# Side-chain swaps in an antibody Fv against a DUF370 protein

The target was a bacterial DUF370 domain-containing protein.

Target sequence: MFLHIGGDYMVFTKDIVAIIDMERSTVSQDTRNFLKTSEEEGFIVNVDENELPKSIIITQGKYSNKVYLSPISTTTLYKRFMKKE

Starting Fv: VH: DVQLQESGPSLVKPSQTLSLTCSVTGDSIAGKLWSWIRKFPGNRLEYMGFVLAGDLTSYNPSLKSRISITRDTSKNQYYLDLNSVTTEDTATYYCANTYNGYWGQGTLVTVSA VL: DIVLTQSPATLSVTPGNSVSLSCRASQSVESGLHWYQQKSHESPRLLIKYASTLESGIPSRFSGSGSGTDFTLSINSVETEDFGMYFCQQLNSLYFTFGGGTKLEIK

Here is the predicted structure of the unmutated complex.
Amino acid sequence: MFLHIGGDYMVFTKDIVAIIDMERSTVSQDTRNFLKTSEEEGFIVNVDENELPKSIIITQGKYSNKVYLSPISTTTLYKRFMKKE
Amino acid sequence: DVQLQESGPSLVKPSQTLSLTCSVTGDSIAGKLWSWIRKFPGNRLEYMGFVLAGDLTSYNPSLKSRISITRDTSKNQYYLDLNSVTTEDTATYYCANTYNGYWGQGTLVTVSA
Amino acid sequence: DIVLTQSPATLSVTPGNSVSLSCRASQSVESGLHWYQQKSHESPRLLIKYASTLESGIPSRFSGSGSGTDFTLSINSVETEDFGMYFCQQLNSLYFTFGGGTKLEIK
Repeated sequence: MFLHIGGDYMVFTKDIVAIIDMERSTVSQDTRNFLKTSEEEGFIVNVDENELPKSIIITQGKYSNKVYLSPISTTTLYKRFMKKE
Repeated sequence: DVQLQESGPSLVKPSQTLSLTCSVTGDSIAGKLWSWIRKFPGNRLEYMGFVLAGDLTSYNPSLKSRISITRDTSKNQYYLDLNSVTTEDTATYYCANTYNGYWGQGTLVTVSA
Repeated sequence: DIVLTQSPATLSVTPGNSVSLSCRASQSVESGLHWYQQKSHESPRLLIKYASTLESGIPSRFSGSGSGTDFTLSINSVETEDFGMYFCQQLNSLYFTFGGGTKLEIK
């Protein structure tokens, strides 16, 4: 099953390890360092470069191990993610 | 069939560095998130941090100045270094991929003069 | 920092009865909360992902509910193998914290 995370991007829900809020949390130095290292190593996918990111989606899977910056809020992502209950 | 095994010293002196190795068999560590977690006397769990693809790390803020988590994908191992230990660091240390439910057996490390 | 408060610290129950364990977050974690079981001398075992999704191989007597700040793990008809520690864990920030745990013991 896939989760739409903005633009043309879809991720397998099984591959999602964490959905991190960027709106309500103060962006810490640890978060900035994590994102900087991710970008330097080519593991960041910025879903929409024209929008400020609202969430970070960490994936781990056989074919996907990327960190996604999404303009979609964690509230909306969780609503989509949990909808198929 | 994924298995994790912690190895390292069971006794460390105060002020020294605690160094542990997690050896992983049955899967490559390259594409997954690998954690260190410890259980104190009294059964409290503490998430210490993780390492991910690209050597990305995240550390518990209470440990940030003392902790390092690294990996060697060619050996299929990842590591914990905890500097400047005190007796309060005495705990059972686990390596884990918690999202997939893979845990090592745990290794008791005692910090004592 | 997100603090998870579990209550009660200890819960005594007679096998066959049902129980509920509480986890409260200091700020909303949405549904980014997992539940673990740890029996004596064993490694933790993942029970529930994302507040309510039962992990493969976990008995259906376990269930989870809640979102935001208040979460519940329910065990319907407790069995003797269920005694041990239960922990919640949040994944809504970059370092994933655990709650303090609830000990489930025989009454």

Every structure and binding outcome here was computed, not measured.

## The heavy-chain loops and neighbouring light-chain sites

The first mutant carried heavy-chain N97D (each chain numbered sequentially) in CDR-H3, where Asn97 hydrogen-bonded to target Gln60. Its predicted affinity roughly equalled that of the starting design, which remained the incumbent, the base for further swaps. Asp97 kept the bond, probably because either side chain can accept one from glutamine.

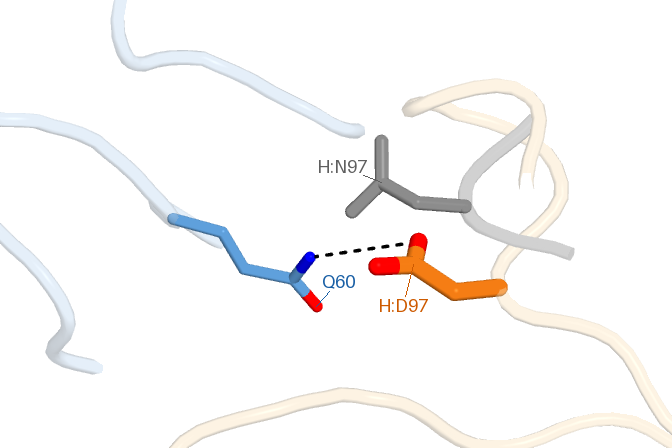
Heavy-chain N97D beside target Gln60, with the old side chain gray, the new one orange and the target's residues blue. Here and below, any dashes link polar atoms that lie close in one sampled model; a bond that most other predictions lack is treated as absent in the text.

The next mutant combined heavy-chain L56I and N97T with light-chain S31D. Leu56 lay against target Phe34, Thr37 and Ser38, Asn97 bonded to target Gln60, and Ser31 touched target Tyr78 and Met82. These swaps were predicted to leave a far weaker binder. No reliable complex emerged, so contacts could not explain the loss.

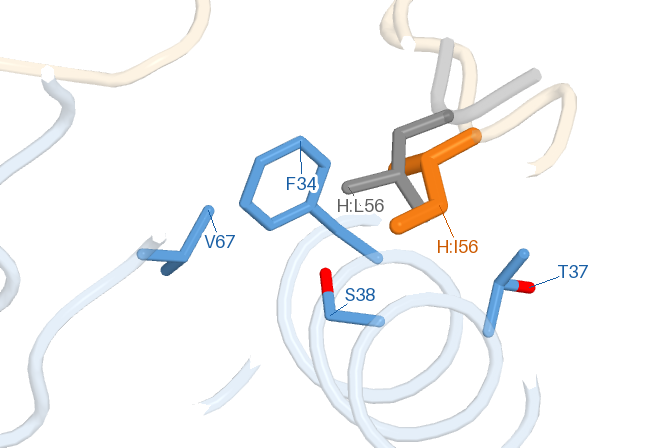
Heavy-chain L56I overlaid on the incumbent's pose, near target Phe34, Thr37 and Ser38.

Heavy-chain L56Q and Y99H came with light-chain T53I. Leu56 met the target's Phe34 helix, Tyr99 touched target Ile16 and Val17 and bonded to the former's backbone, and Thr53 had no consistent partner. This mutant was expected to bind more tightly and became the incumbent. Gln56 hydrogen-bonded to target Ser38 and reached Phe43, His99 bonded to the backbone of target Lys14 and Ile16, and Ile53 met target Met82. Together these gains plausibly outweighed the loss of light-chain Tyr50's bond to the target Val17 backbone.

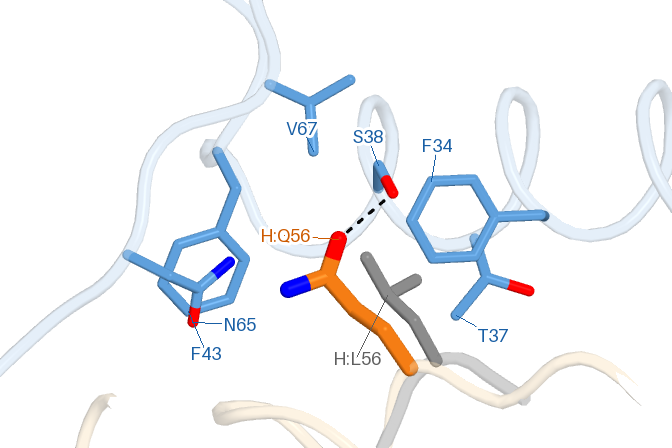
Heavy-chain L56Q among target Phe34, Ser38, Phe43 and Asn65.

Heavy-chain N100D altered a hydrogen-bond partner of target Gln60, while light-chain L91G removed a side chain that grazed the target's Val17 to Ile20 strand. Modelled binding moved neither up nor down appreciably, and the incumbent stayed. Asp100 kept the bond. Light-chain Phe96 left target Ala18, perhaps offset by new heavy-chain contacts with target Lys62 and Ser64.

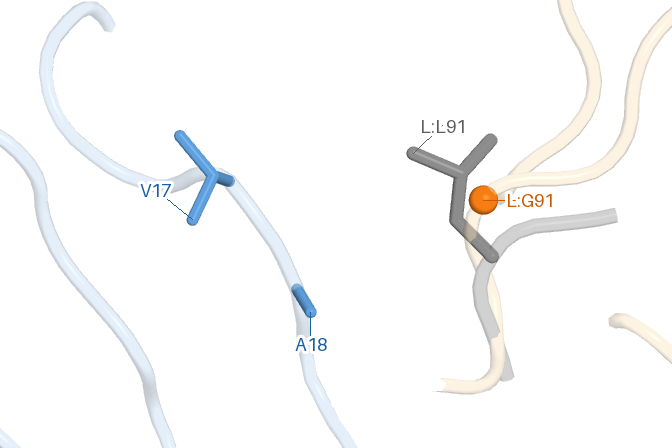
Light-chain L91G beside target Val17 and Ala18.

## CDR-H2 and the light-chain rim

Heavy-chain A53S was paired with light-chain S93F. Ala53 rested on target Phe43, and Ser93 brushed target Ile20. The predicted affinity exceeded the incumbent's, and both swaps were carried forward. Ser53 kept its packing and hydrogen-bonded to target Asn65 through its added hydroxyl, while Phe93 lay against target Asp21. Either could have supplied the gain.

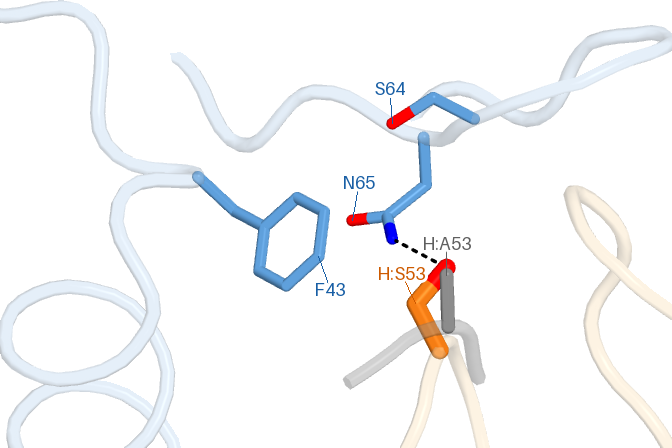
Heavy-chain A53S near target Phe43, Ser64 and Asn65.

Heavy-chain Q56N came with light-chain Q27W. Gln56 now touched target Phe34, Thr37, Ser38 and Phe43 and bonded to Ser38 and Asn65, whereas Gln27 skimmed target Arg24. The swaps left a much weaker predicted binder and were dropped. Asn56 lost target Phe43 and Asn65, suggesting that the shorter amide lacked reach, although Trp27, now against target Arg24, may have contributed.

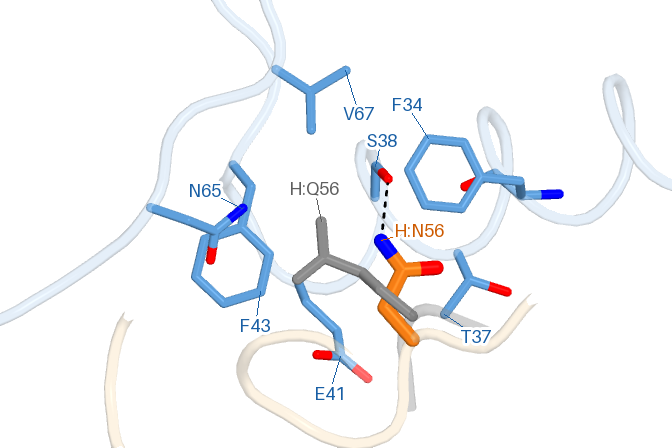
Heavy-chain Q56N among target Phe34, Ser38, Phe43 and Asn65.

Heavy-chain D55G removed a negative charge lying near target Glu41. The mutant was expected to bind about as well as the incumbent and was not kept. Gly55 only grazed target Thr37. Any relief from repulsion may have been cancelled as heavy-chain Lys32 and Leu33 lost their hold on target Gln60.

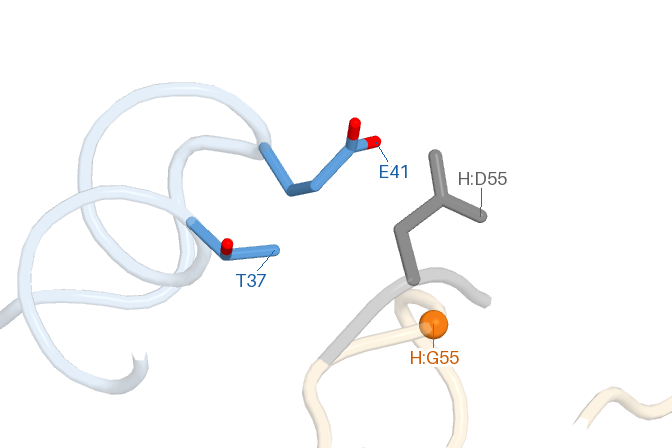
Heavy-chain D55G beside target Thr37 and Glu41.

Light-chain F93M replaced the CDR-L3 ring resting on target Asp21. Modelled binding moved upward, making this the incumbent. Met93 itself only brushed target Arg24 and Ser25, so the benefit was probably indirect. Although some packing was lost elsewhere, the light-chain Ser28 backbone gained a bond to target Arg24, and light-chain Glu30 no longer sat near the like charge of target Asp21.

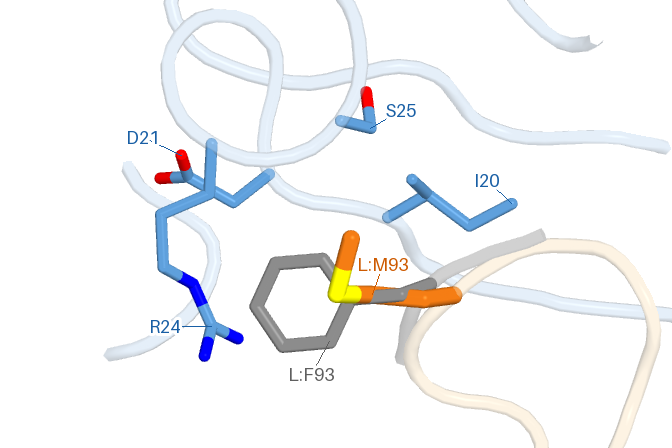
Light-chain F93M near target Ile20, Asp21, Arg24 and Ser25.

## Around target Phe34 and Tyr78

Heavy-chain F50L and L52F exchanged CDR-H2 residues that both touched target Phe34, with Leu52 also meeting target Asn65. Predicted affinity trailed the incumbent's by a wide margin. Phe52 still reached target Phe34, but Leu50 had no stable contact, and heavy-chain Gln56 lost its bond to target Ser38. A ring at position 52 apparently could not replace one at 50.

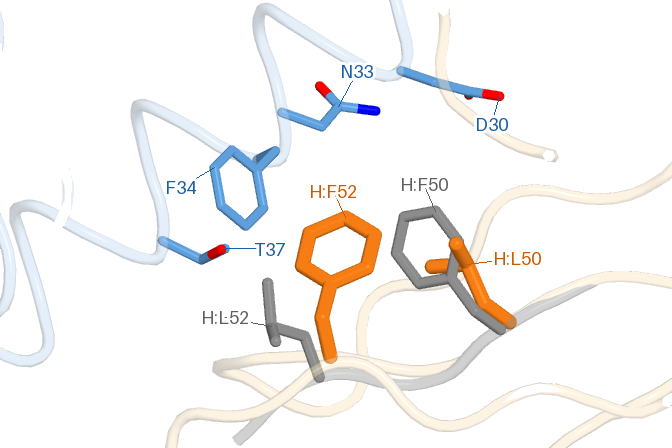
Heavy-chain F50L and L52F near target Phe34 and Thr37, with the old binder overlaid on the new pose.

Heavy-chain F50L, at the same contact with target Phe34, was next combined with light-chain S31E, whose serine touched target Tyr78 and Met82. The pair was predicted to leave a far weaker binder. Leu50 again disengaged, and Glu31 kept only target Tyr78. The repeat pointed to a need for Phe50's ring, though F50L was never tested alone.

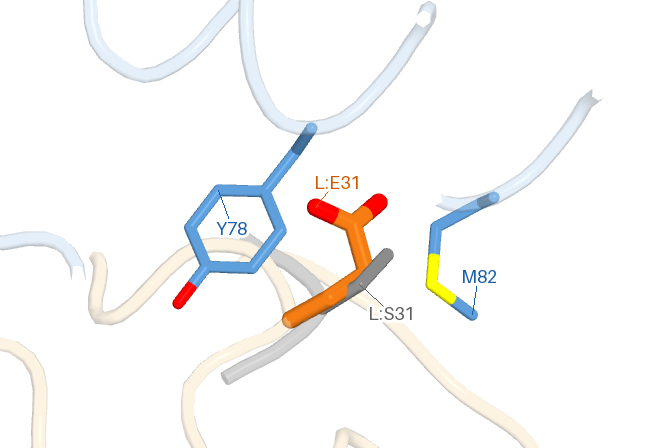
Light-chain S31E beside target Tyr78 and Met82.

Heavy-chain A30I enlarged a CDR-H1 residue that grazed target Tyr63. The mutant was expected to bind about as well as the incumbent, which was retained. Ile30 made the same glancing contact, suggesting that extra bulk found little to cover there.

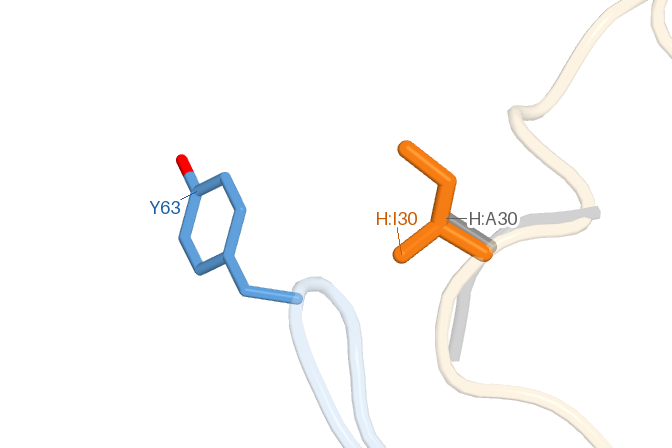
Heavy-chain A30I beside target Tyr63.

Heavy-chain L52M and S53L replaced a leucine touching target Phe34 and Asn65 and a serine bonded to that asparagine. Modelled binding moved downward, and neither was kept. Met52 met target Phe34 and Ile58, and Leu53 met target Phe43 and Asn65. However, the serine's bond vanished, as did that of heavy-chain Gln56 to target Asn65, so hydrophobic packing seemed a poor trade for these polar contacts.

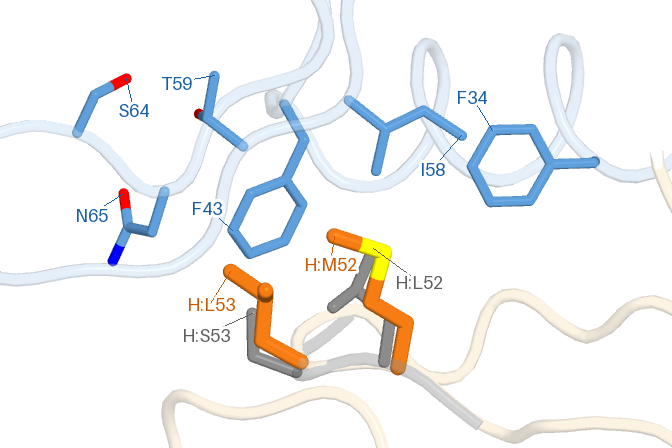
Heavy-chain L52M and S53L among target Phe34, Phe43, Ile58 and Asn65.

Heavy-chain L33F came with light-chain E30L. The Leu33 backbone bonded to target Gln60, while Glu30 bonded to target Thr74 and Thr75 and touched Tyr78. Predicted affinity fell below the incumbent's. Phe33 kept its backbone bond and added target Val17, whereas Leu30 kept the packing but lost the hydrogen bonds, making it the likelier cause.

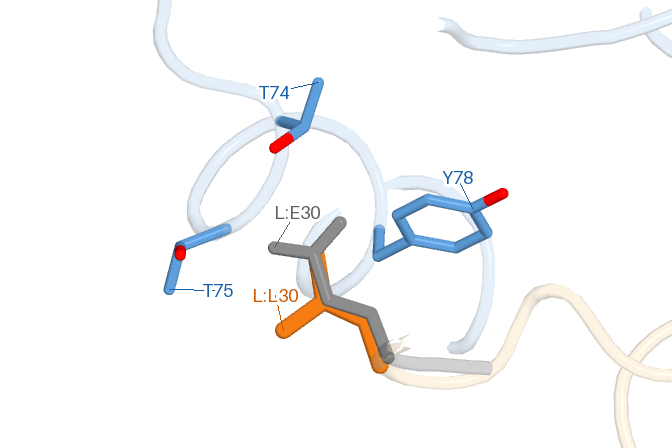
Light-chain E30L near target Thr74, Thr75 and Tyr78.

Heavy-chain A30V and L52A were combined with light-chain Y50E. Ala30 skimmed target Tyr63, Leu52 touched target Phe34 and Asn65, and Tyr50 lay against target Tyr78, Phe81 and Met82. The swaps left a far weaker predicted binder, with no dependable placement on the target. A charge facing that hydrophobic patch and the trimming of Leu52 were both plausible causes, but no contacts could confirm either.

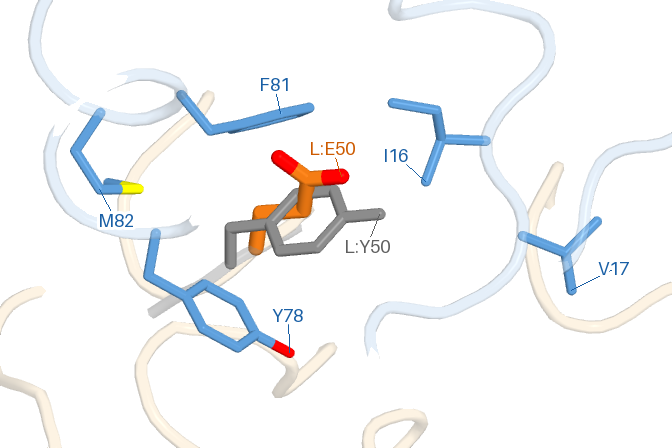
Light-chain Y50E overlaid on the incumbent's pose, near target Tyr78, Phe81 and Met82.

## CDR-L3 and its flanking loops

Light-chain S31T and L94Y changed the serine beside target Tyr78 and Met82 and the leucine nestled among target Ile20, Thr31 and Phe34. The mutant was expected to bind much less tightly than the incumbent. Its complex was too uncertain to interpret, though tyrosine may have fitted the leucine's site poorly.

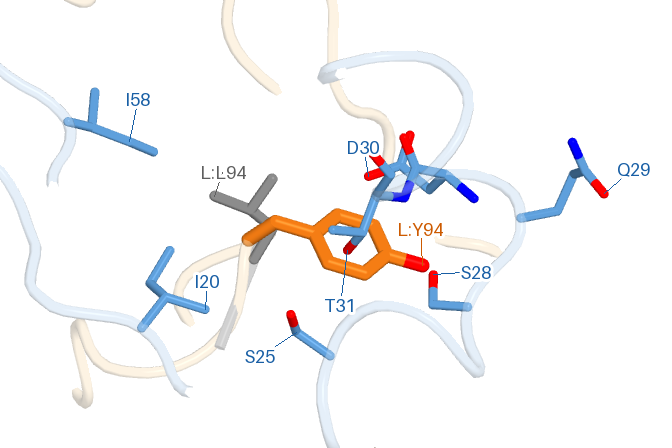
Light-chain L94Y overlaid on the incumbent's pose, near target Ile20 and Thr31.

Heavy-chain S53V removed the hydroxyl bonded to target Asn65, while light-chain L94R put a charge where leucine met target Ile20, Thr31 and Phe34. Modelled binding moved sharply downward. Again no trustworthy structure offered an explanation, but burying arginine in a largely nonpolar site would probably be costly.

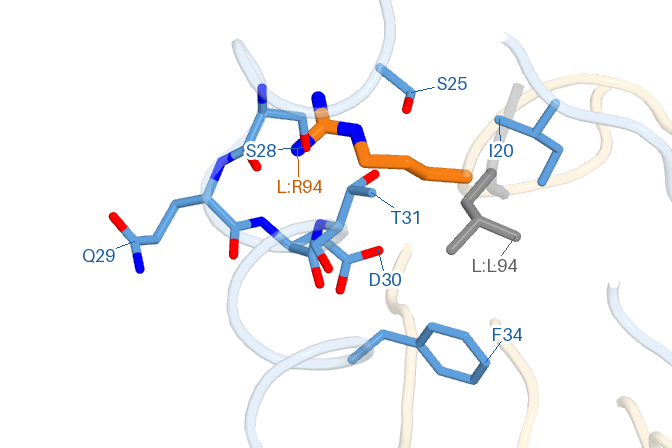
Light-chain L94R overlaid on the incumbent's pose, near target Ile20, Thr31 and Phe34.

Heavy-chain S58N altered a hydrogen-bond partner of target Asp30, and light-chain L94S shrank the same nestled leucine. Predicted affinity trailed far behind the incumbent's. Asn58 lost the bond, and Ser94 only grazed the target around Ile20 and Thr31. Position 94 thus appeared to suit leucine over larger, charged or smaller residues, although each was tested alongside another swap.

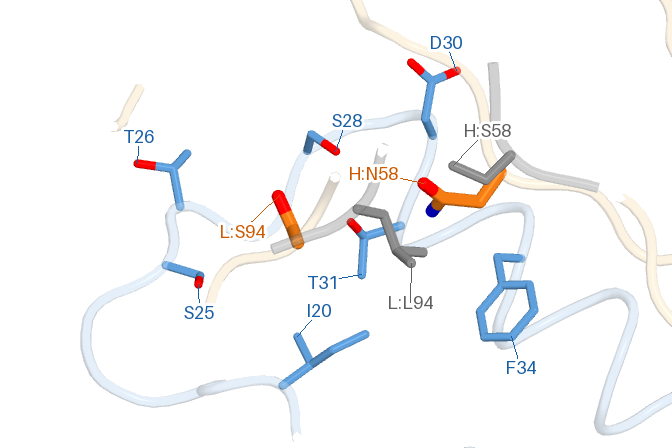
Light-chain L94S and heavy-chain S58N near target Ile20, Asp30, Thr31 and Phe34.

Heavy-chain Q56L came with light-chain E30S and M93S. Gln56 bonded to target Ser38 and Asn65, Glu30 bonded to target Thr74 and Thr75, and Met93 brushed target Arg24 and Ser25. The swaps were predicted to leave a far weaker binder. Leu56 packed without hydrogen-bonding, Ser30 still bonded to the target threonines, and Ser93 grazed target Ile20. Losing the glutamine's bonds probably mattered, but its share could not be separated.

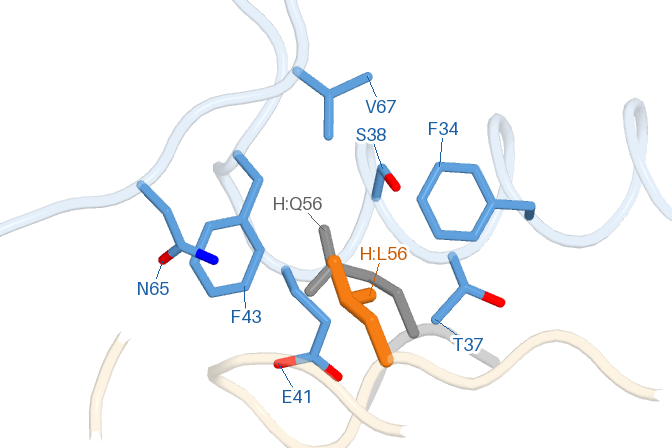
Heavy-chain Q56L among target Phe34, Ser38, Phe43 and Asn65.

## The whole interface

The best design was the incumbent established by light-chain F93M, and it was predicted, with a confidently modelled interface, to bind far better than the start. Relative to the start, it carried heavy-chain A53S, L56Q and Y99H and light-chain T53I and S93M.

Final Fv: VH: DVQLQESGPSLVKPSQTLSLTCSVTGDSIAGKLWSWIRKFPGNRLEYMGFVLSGDQTSYNPSLKSRISITRDTSKNQYYLDLNSVTTEDTATYYCANTHNGYWGQGTLVTVSA VL: DIVLTQSPATLSVTPGNSVSLSCRASQSVESGLHWYQQKSHESPRLLIKYASILESGIPSRFSGSGSGTDFTLSINSVETEDFGMYFCQQLNMLYFTFGGGTKLEIK

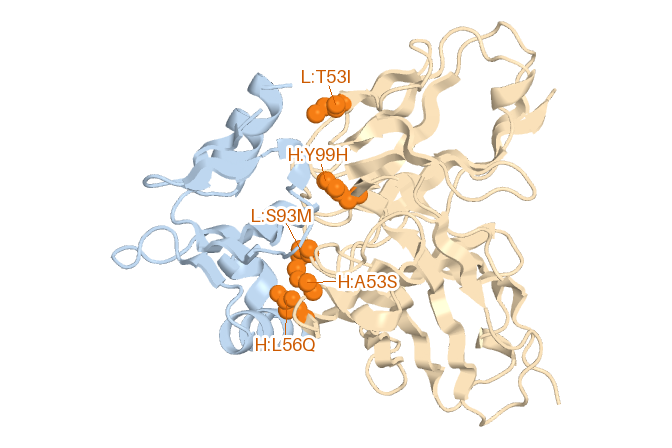
The final complex, with the target pale blue, the binder pale orange and the side chains that differ from the start as orange spheres.

The predictions favored hydrophobic patches bordered by hydrogen bonds. Target Phe34 was best served by an aromatic ring at heavy-chain 50 and leucines at heavy-chain 52 and light-chain 94. The target helix bearing Tyr78, Phe81 and Met82 suited a small residue at light-chain 31, an aromatic at 50 and an aliphatic at 53.

Around these patches, the favored heavy chain offered a long amide at 56 and a small hydroxyl at 53 to the target's Ser38 and Asn65 region, and Ser58 to target Asp30. Heavy-chain His99 engaged the target backbone, while either asparagine or aspartate at heavy-chain 97 or 100 served target Gln60. The favored light chain had a hydrogen-bonding residue at 30 for target Thr74 and Thr75, and methionine over phenylalanine at 93, the only gain traced to a single swap.

The predictions disfavored shortening heavy-chain Gln56, trading polar contacts for hydrophobic bulk, removing the heavy-chain Phe50 ring, replacing light-chain Leu94, and adding acids at light-chain 31 or 50. Because these warnings came from combined swaps, the contribution of each position remained an inference.